User: How can an antibody grip a surface where arginines crowd beside acidic groups and exposed hydrophobic side chains? The target is bacterial arsenate reductase.

Target sequence: MKNQILHNPRCSKSRAALELLNQREVDVAVVDYQQNPPGKDELREILRLLDKKPLEVIRVNDGLFSELGLAEDNGYSDEQWLDVLAAHPGLLERPIVIYNGKAAIGRPIENVMAIL

Starting Fv: VH: DVQLQESGPSLVKPSQTLSLTCSVTGDSISRNSWSWIRKFPGNRLEYMGYVEDGGSTFYNPSLKSRISITRDTSKNQYYLDLNSVTTEDTATYYCANDILEYWGQGTLVTVSA VL: DIVLTQSPATLSVTPGNSVSLSCRASQSVDIFVHWYQQKSHESPRLLIKYASKLESGIPSRFRGRGRGTRFRLSINSVETEDFGMYFCQQNLSDPVTFGGGTKLEIK

Backbone model:
């Protein structure tokens, strides 16, 4: 999996992670994941690198989650939650940095520092 | 172009609750995190806390359980409640976004009998 | 809490001269130090973010540098509009903390 940041330019945490990478001269592809969303196979690999289940990277407190009629305890399997993420990239927690076979969510930003 | 404006009382009696409103224009408060900061007499700044884009909060431990930050996304407003105030809570209160790029004008709140 | 120590507390300068303000963190904050100017009766104004990134609309005479525990704000050729308070702030570790400030005043 290519070195990259899954980036939202309107998110302050995402901008902070990108600035950290820039100032440390860490060259990664900047991916606007809402415009160029990862497919299911890419999401599986990202989750494997993060060591997380799909629900753990879903922004469950976002208005879109409730607007879609979703609930954390609705009985969905990991595969069903993965389908939700693939269909609705706005629910993906951000930023996600992938670097040399490791991944981190930049919340808190120290998670990104740990993989550099 | 993000703008923030504080509103609320300028005088609060000891033991009461200080309640302030921050009105935000130029951005939706549901898409970012929003902060409260205060400046005491003598130019000391204290970060009070924030509410995240998902609605979760962080409060400075120095304020313990006295502080509450809430929001109303339909009004594009967020709020500060500080309970059980004393004269030591007299300060200029500012709202700001989470990385403190945009600040309100500030409102002086005096706590006095 | 991460303590930020600013020095000097007061700095007197003749307009046209250059100055450098110091901010020291009690532990590493990497690049996550930001600098603010506050003039009398105004809100703080962000000058420098992430140690060295100049905020849009801020004159290029302001420069920041540092990483880890030691940070500096430089003002080349101080102008009369630059007098006021300067604060550093870290946001790597909660709670966010501010330095005690440096007052820049006319000599």
């Amino acid at each position: 999996m290519k070195n990259q940041i899954l980036h939202n330019p309107r998110c302050s945490k995402s901008r902070a992670a990108l600035e950290l990478l820039n100032q440390r001269e860490v060259d990664v592809a900047v991916v606007d994941y809402q415009q160029n969303p990862p497919g299911k196979d890419e999401l599986r690999e990202i989750l494997r690198l993060l060591d997380k289940k799909p629900l753990e990277v879903i922004r469950v407190n976002d208005g879109l989650f409730s607007e879609l009629g979703l609930a954390e305890d609705n009985g969905y399997s990991d595969e069903q939650w993965l389908d939700v993420l693939a269909a609705h990239p706005g629910l993906l927690e951000r930023p996600i940095v992938i670097y040399n076979g490791k991944a981190a969510i930049g919340r808190p930003i120290e998670n990104v520092m740990a993989i550099l | 172009d993000v703008q923030l404006q504080e509103s609320g009382p300028s005088l609060v009696k000891p033991s009461q609750t200080l309640s302030l409103t921050c009105s935000v224009t130029g951005d939706s408060i549901s898409r970012n995190s929003w902060s409260w900061i205060r400046k005491f007499p003598g130019n000391r700044l204290e970060y009070m806390g924030y509410v995240e884009d998902g609605g979760s909060t962080f409060y400075n431990p120095s304020l313990k359980s006295r502080i509450s930050i809430t929001r109303d996304t339909s009004k594009n407003q967020y709020y500060l409640d500080l309970n059980s105030v004393t004269t030591e809570d007299t300060a200029t209160y500012y709202c700001a976004n989470d990385i403190l790029e945009y600040w309100g004008q500030g409102t002086l709140v005096t706590v006095s009998a | 809490d991460i303590v930020l120590t600013q020095s000097p507390a007061t700095l007197s300068v003749t307009p046209g001269n250059s100055v450098s303000l110091s901010c020291r963190a009690s532990q590493s904050v990497d690049i996550f130090v930001h600098w603010y100017q506050q003039k009398s009766h105004e809100s703080p104004r962000l000058l420098i973010k992430y140690a060295s990134k100049l905020e849009s609309g801020i004159p290029s005479r302001f420069r920041g540098r540092g990483r880890g525990t030691r940070f500096r704000l430089s003002i080349n050729s101080v102008e009369t509009e630059d007098f006021g308070m300067y604060f550093c702030q870290q946001n790597l570790s909660d709670p966010v903390t501010f330095g005690g400030g440096t007052k820049l005043e006319i000599k």

Expert: Burying charges strips away their water, a cost the interface must repay. All structures and binding effects here come from computation, not measurement. Numbering is sequential along each chain; antibody residues are marked heavy or light, and the rest are the target's.

User: What do heavy R31L and light L92F do? The arginine sits near R10, and the leucine touches I109, E110 and M113.

Expert: Predicted binding is about unchanged, so the starting design remains the parent. Heavy L31 rests against R10, probably easing repulsion. Light F92 keeps the same partners, while light F32 loses M113.

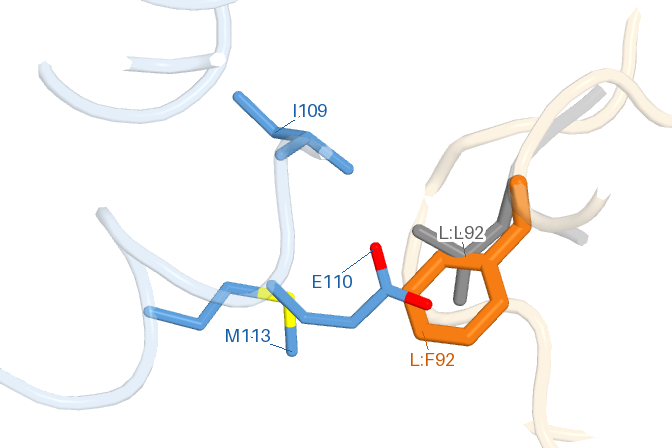
Light L92F, old side chain gray and new orange, with target I109, E110 and M113 in blue. Here and below, any dashes link polar atoms that lie close in one sampled model; the text follows the consensus of the predictions, so the two can differ.

User: And heavy N32G and S56I with light I31F? Heavy N32 grazes R10, heavy S56 grazes N61, and light I31 touches E19, L20 and Q23.

Expert: A large predicted gain makes this mutant the parent. Heavy I56 lies against R59, N61 and D62, and light F31 keeps its predecessor's neighbors. Heavy E52 takes over the R59 salt bridge from heavy D53, which now hydrogen-bonds to N8 and R59. Fuller packing may help, though no mutation can be credited alone.

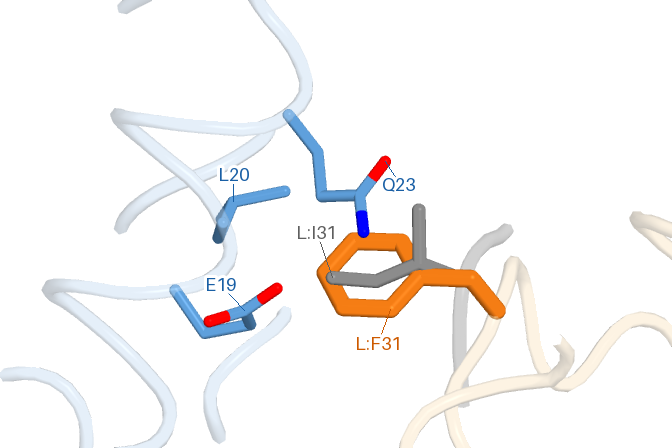
Light I31F with target E19, L20 and Q23.

User: What about heavy D53N and light Y50F? Besides those hydrogen bonds, the aspartate pairs with R94; the tyrosine touches E19.

Expert: They bring a predicted loss. Light F50 still touches E19, but heavy N53 offers R94 only a hydrogen bond. Since the amide preserves the shape, the missing charge is the likely cause.

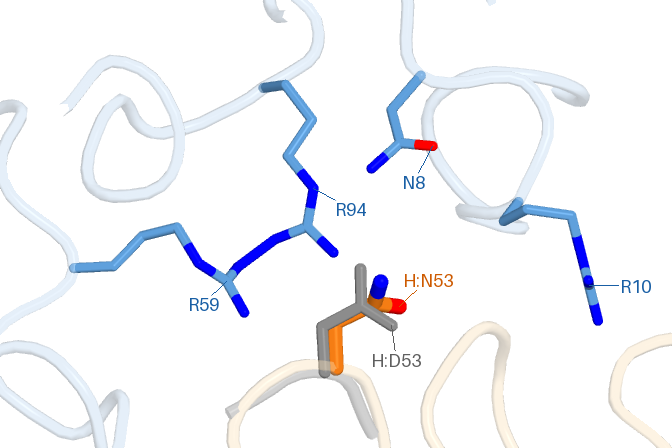
Heavy D53N with target N8, R10, R59 and R94.

User: Suppose that aspartate changes through heavy D53I, alongside light L92F, where leucine meets I109 and E110?

Expert: The predicted loss is large. Heavy I53 leans on R10 but gives up N8 and R94, while light F92 adds M113. Extra packing apparently cannot replace the salt bridge.

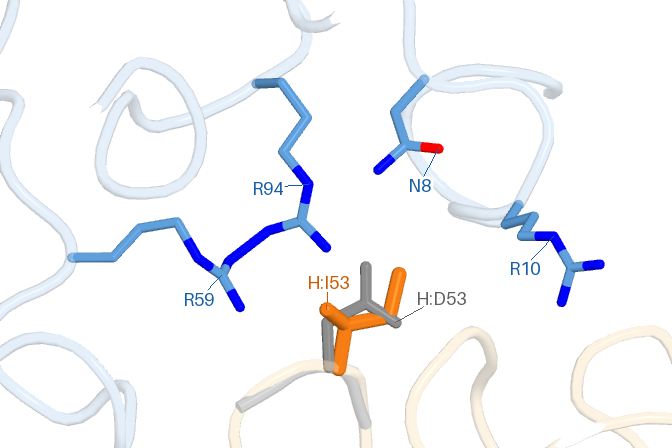
Heavy D53I with target N8, R10, R59 and R94.

User: How about heavy G54N with light F31N and Y50K? The glycine bonds to G63, backbone to backbone; both rings touch E19, and light F31 also meets L20 and Q23.

Expert: This mutant shows a large predicted loss. No reliable bound arrangement emerges, so contacts cannot explain it.

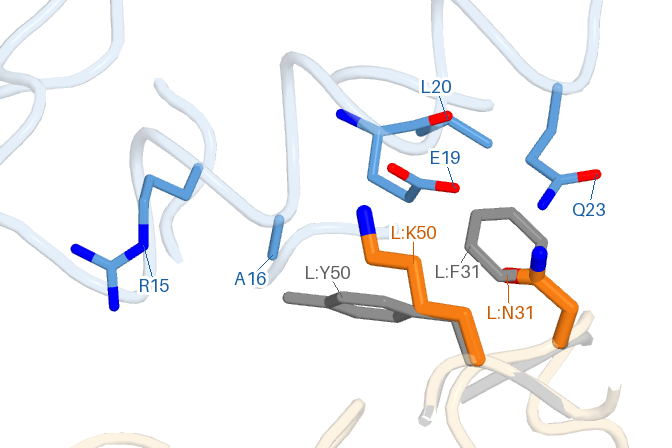
Light F31N and Y50K, overlaid on the parent's pose, with target R15, A16, E19, L20 and Q23.

User: What of heavy R31E, E52R and D53S? Heavy R31 contacts R10, heavy E52 pairs with R59, R94 and R107, and heavy D53 shares R94.

Expert: A large predicted loss follows. Heavy E31 keeps R10, but heavy S53 loses N8 and R94, and heavy R52 confronts the arginines the glutamate attracted. Repulsion probably outweighs its new salt bridge to E93.

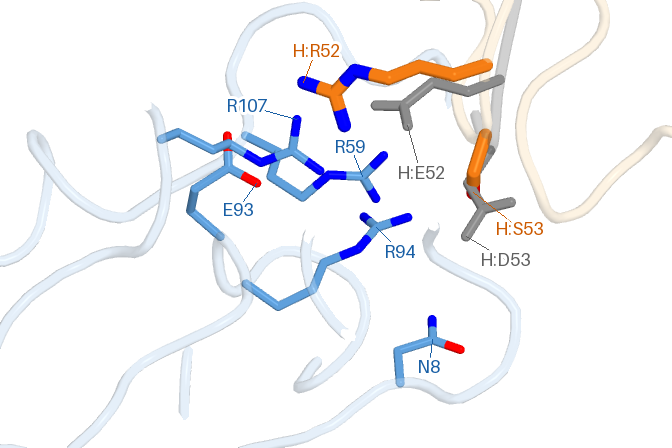
Heavy E52R and D53S with target N8, R59, E93, R94 and R107.

User: And heavy R31L with heavy I99D? The arginine lies against R10, while the isoleucine only brushes S12 and R15.

Expert: That is a predicted gain, and both mutations enter the parent. Heavy L31 preserves the R10 contacts, and heavy D99 forms a salt bridge with R15. That new pair is the likelier contributor, though it is not tested alone.

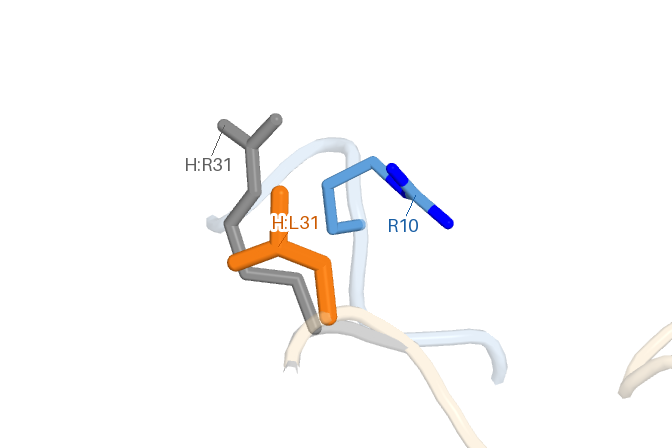
Heavy R31L with target R10.

User: What happens with heavy Y50W and D98L plus light K53I? The tyrosine skims K13 and R107, the aspartate touches S12 and pairs with R15, and the lysine pairs with E19.

Expert: The result is a predicted loss. Heavy L98 retains only S12, while heavy W50 and light I53 hardly reach the target. Removing those charge pairs plausibly costs more than new contacts elsewhere return.

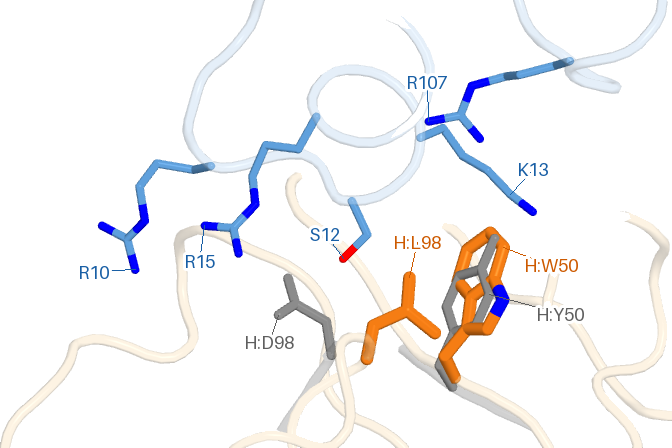
Heavy D98L and Y50W with target R10, S12, K13, R15 and R107.

User: Consider heavy D99Y with light F31I and L92N. The aspartate pairs with R15, the phenylalanine covers E19, L20 and Q23, and the leucine meets I109 and E110.

Expert: Together they give a predicted loss. Heavy Y99 merely rests on R15, light I31 misses L20, and light N92 hydrogen-bonds to E110 but leaves I109. Both charge pairing and hydrophobic cover seem to suffer.

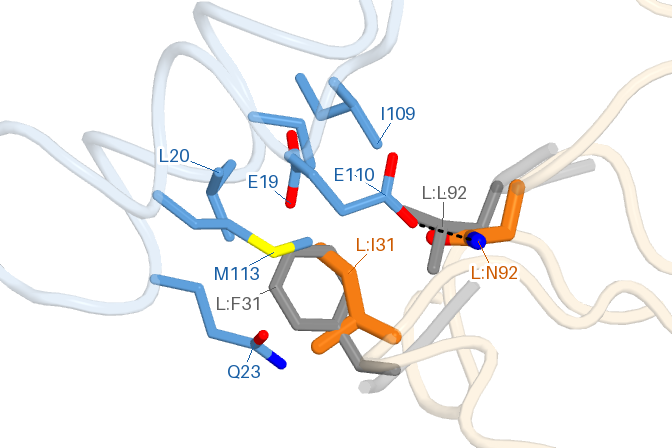
Light F31I and L92N with target E19, L20, Q23, I109, E110 and M113.

User: What about light Y50K and K53H? The tyrosine touches E19, and the lysine pairs with it.

Expert: Predicted binding holds roughly level, and the parent stays. Light K50 picks up the salt bridge that light H53 drops, suggesting that either position can supply the charge.

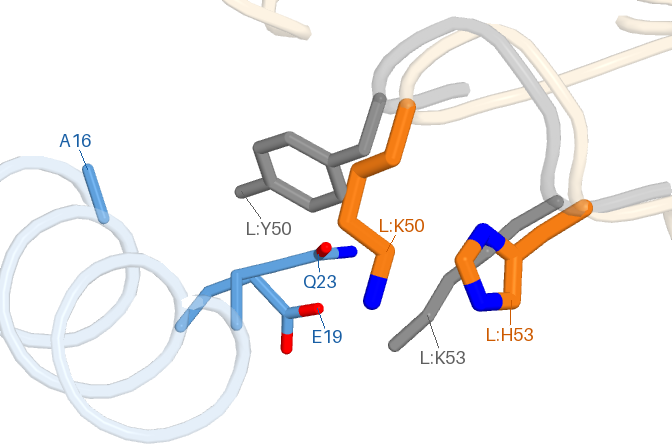
Light Y50K and K53H with target A16, E19 and Q23.

User: And heavy I56L and D98S with light F31K? The isoleucine touches R59, N61 and D62; the aspartate, S12 and R15; the phenylalanine, E19, L20 and Q23.

Expert: A loss is predicted. Heavy L56 keeps the same neighbors, so suspicion falls on heavy S98, which only hydrogen-bonds to R15, and light K31, which retains just Q23.

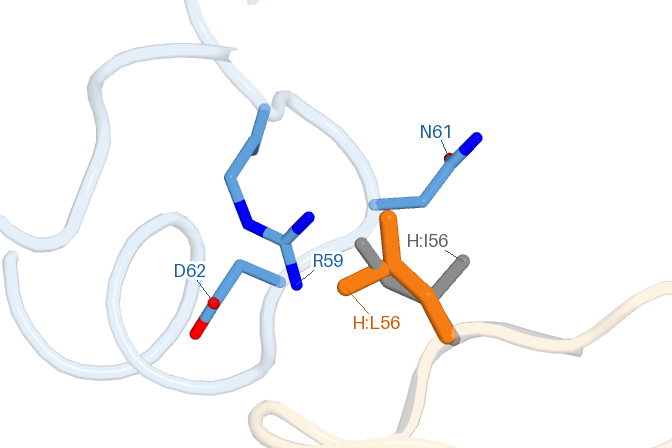
Heavy I56L with target R59, N61 and D62.

User: How do heavy S33G and light Y50H and L92F fare? The serine grazes S12, the tyrosine touches E19, and the leucine meets I109 and E110.

Expert: They yield a predicted gain and are carried forward. Heavy G33 brushes R10, light H50 keeps E19, light F92 adds M113, and light F32 reaches I109. Better hydrophobic cover may help, but earlier mutants containing light L92F show no gain, so its companions or the changed parent may matter.

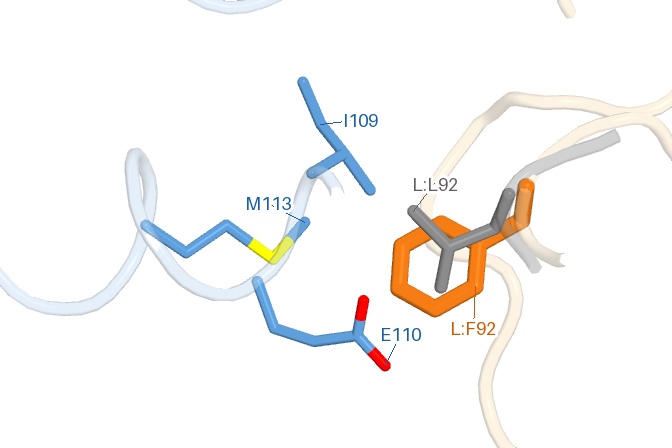
Light L92F with target I109, E110 and M113.

User: What of heavy L31F and D99S? The leucine touches R10 and makes a backbone hydrogen bond to it; the aspartate pairs with R15.

Expert: Here the prediction is a loss. Heavy F31 touches R10 without that hydrogen bond, and heavy S99 scarcely reaches R15. Either missing interaction could be responsible.

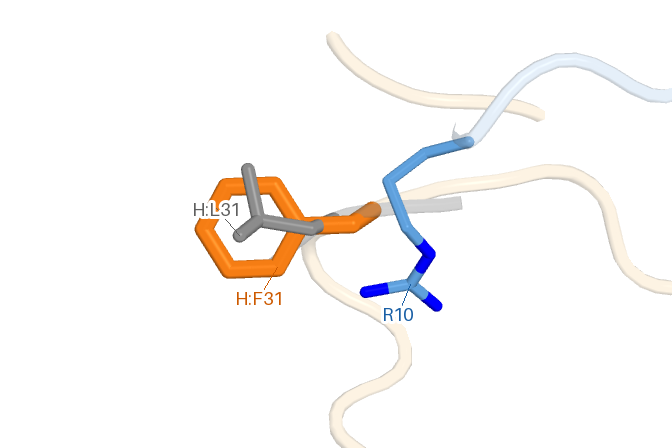
Heavy L31F with target R10.

User: And light D30F and D94N? These aspartates pair with R24 and K13 respectively, and the first also touches M113.

Expert: They produce a large predicted loss. Light F30 keeps M113 and light N94 grazes K13, but both salt bridges vanish, which probably explains it.

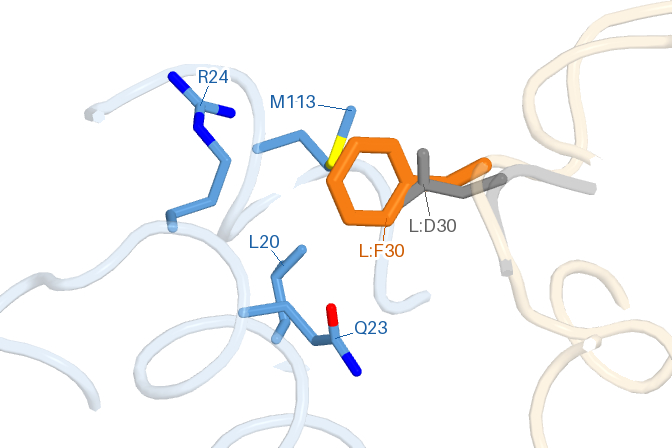
Light D30F with target L20, Q23, R24 and M113.

User: Take heavy D53Y with light F31S and F32V. The aspartate pairs with R59 and R94; light F31 covers E19, L20 and Q23, and light F32 covers A16 and I109.

Expert: The mutant suffers a large predicted loss. Heavy Y53 keeps only the backbone hydrogen bond to R59, and the smaller light side chains make little contact. Lost charge and lost packing likely both contribute.

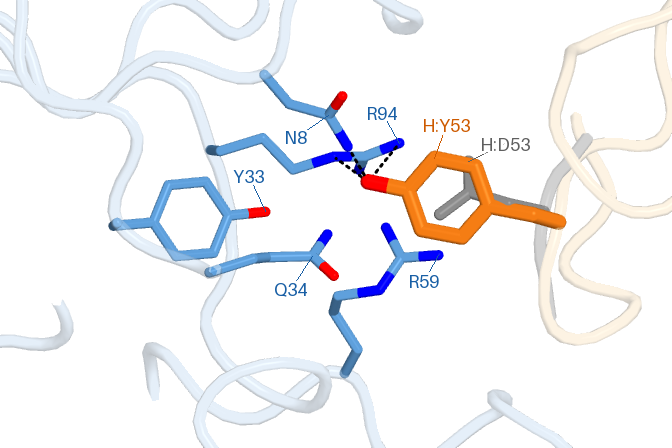
Heavy D53Y with target N8, Y33, Q34, R59 and R94.

User: What about heavy D27F and D98N with light F32S? The aspartates pair with R10 and R15 respectively, and the ring touches A16 and I109.

Expert: A large loss is predicted. The antibody cannot be placed with confidence, so blaming the removed charges or ring remains conjecture.

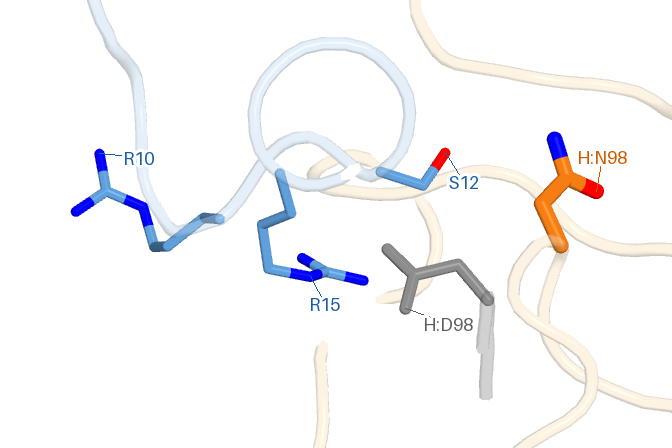
Heavy D98N with target R10, S12 and R15.

User: And heavy G32D, Y50W and G54L? Heavy G32 grazes R10, heavy Y50 skims K13 and R107, and heavy G54 bonds to G63's backbone.

Expert: This comes out as a large predicted loss. The antibody shifts: heavy L54 meets R59 and E93, heavy D32 and W50 find no lasting partner, and heavy D27 and L31 release R10. The glycines may permit loop shapes that larger residues disturb.

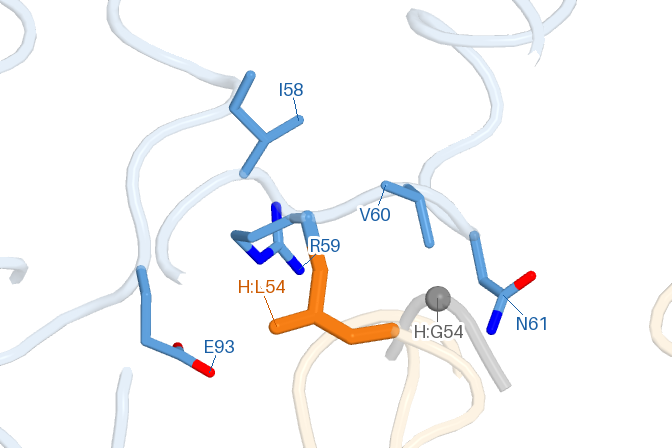
Heavy G54L, with the parent overlaid on the new pose, beside target I58, R59, V60, N61 and E93.

User: Which design is best overall?

Expert: The one carrying heavy R31L, N32G, S33G, S56I and I99D with light I31F, Y50H and L92F. It shows a large predicted gain over the start and a confidently modelled interface.

Final Fv: VH: DVQLQESGPSLVKPSQTLSLTCSVTGDSISLGGWSWIRKFPGNRLEYMGYVEDGGITFYNPSLKSRISITRDTSKNQYYLDLNSVTTEDTATYYCANDDLEYWGQGTLVTVSA VL: DIVLTQSPATLSVTPGNSVSLSCRASQSVDFFVHWYQQKSHESPRLLIKHASKLESGIPSRFRGRGRGTRFRLSINSVETEDFGMYFCQQNFSDPVTFGGGTKLEIK

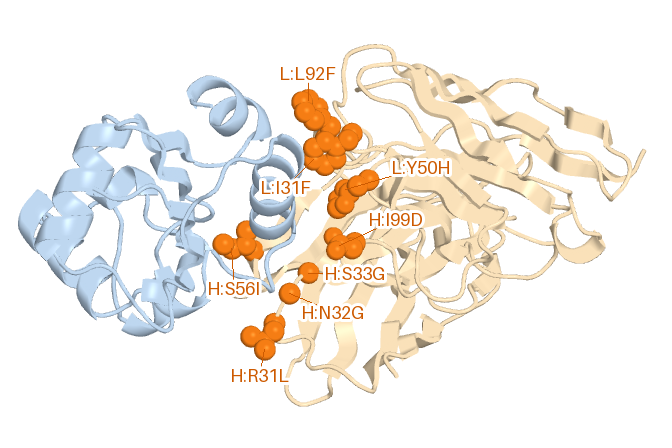
The final complex, target pale blue and antibody pale orange, with side chains changed from the start as orange spheres.

User: So what does this target want from a binder?

Expert: The predictions chiefly favor acids facing its basic residues: heavy D27 at R10, heavy E52 and D53 at R59 and R94, heavy D98 and D99 at R15, light D30 at R24 and light D94 at K13. Its E19 accepts a lysine from light position 50 or 53.

They also favor phenylalanines at light 31, 32 and 92 over A16, L20, I109 and M113, aliphatic side chains at heavy 31 and 56, and glycines at heavy 32, 33 and 54. Because the mutations come in groups, these individual preferences are inferences. The changes to avoid are neutralizing or reversing the paired acids, shrinking those phenylalanines, and crowding the glycines at heavy 32 and 54.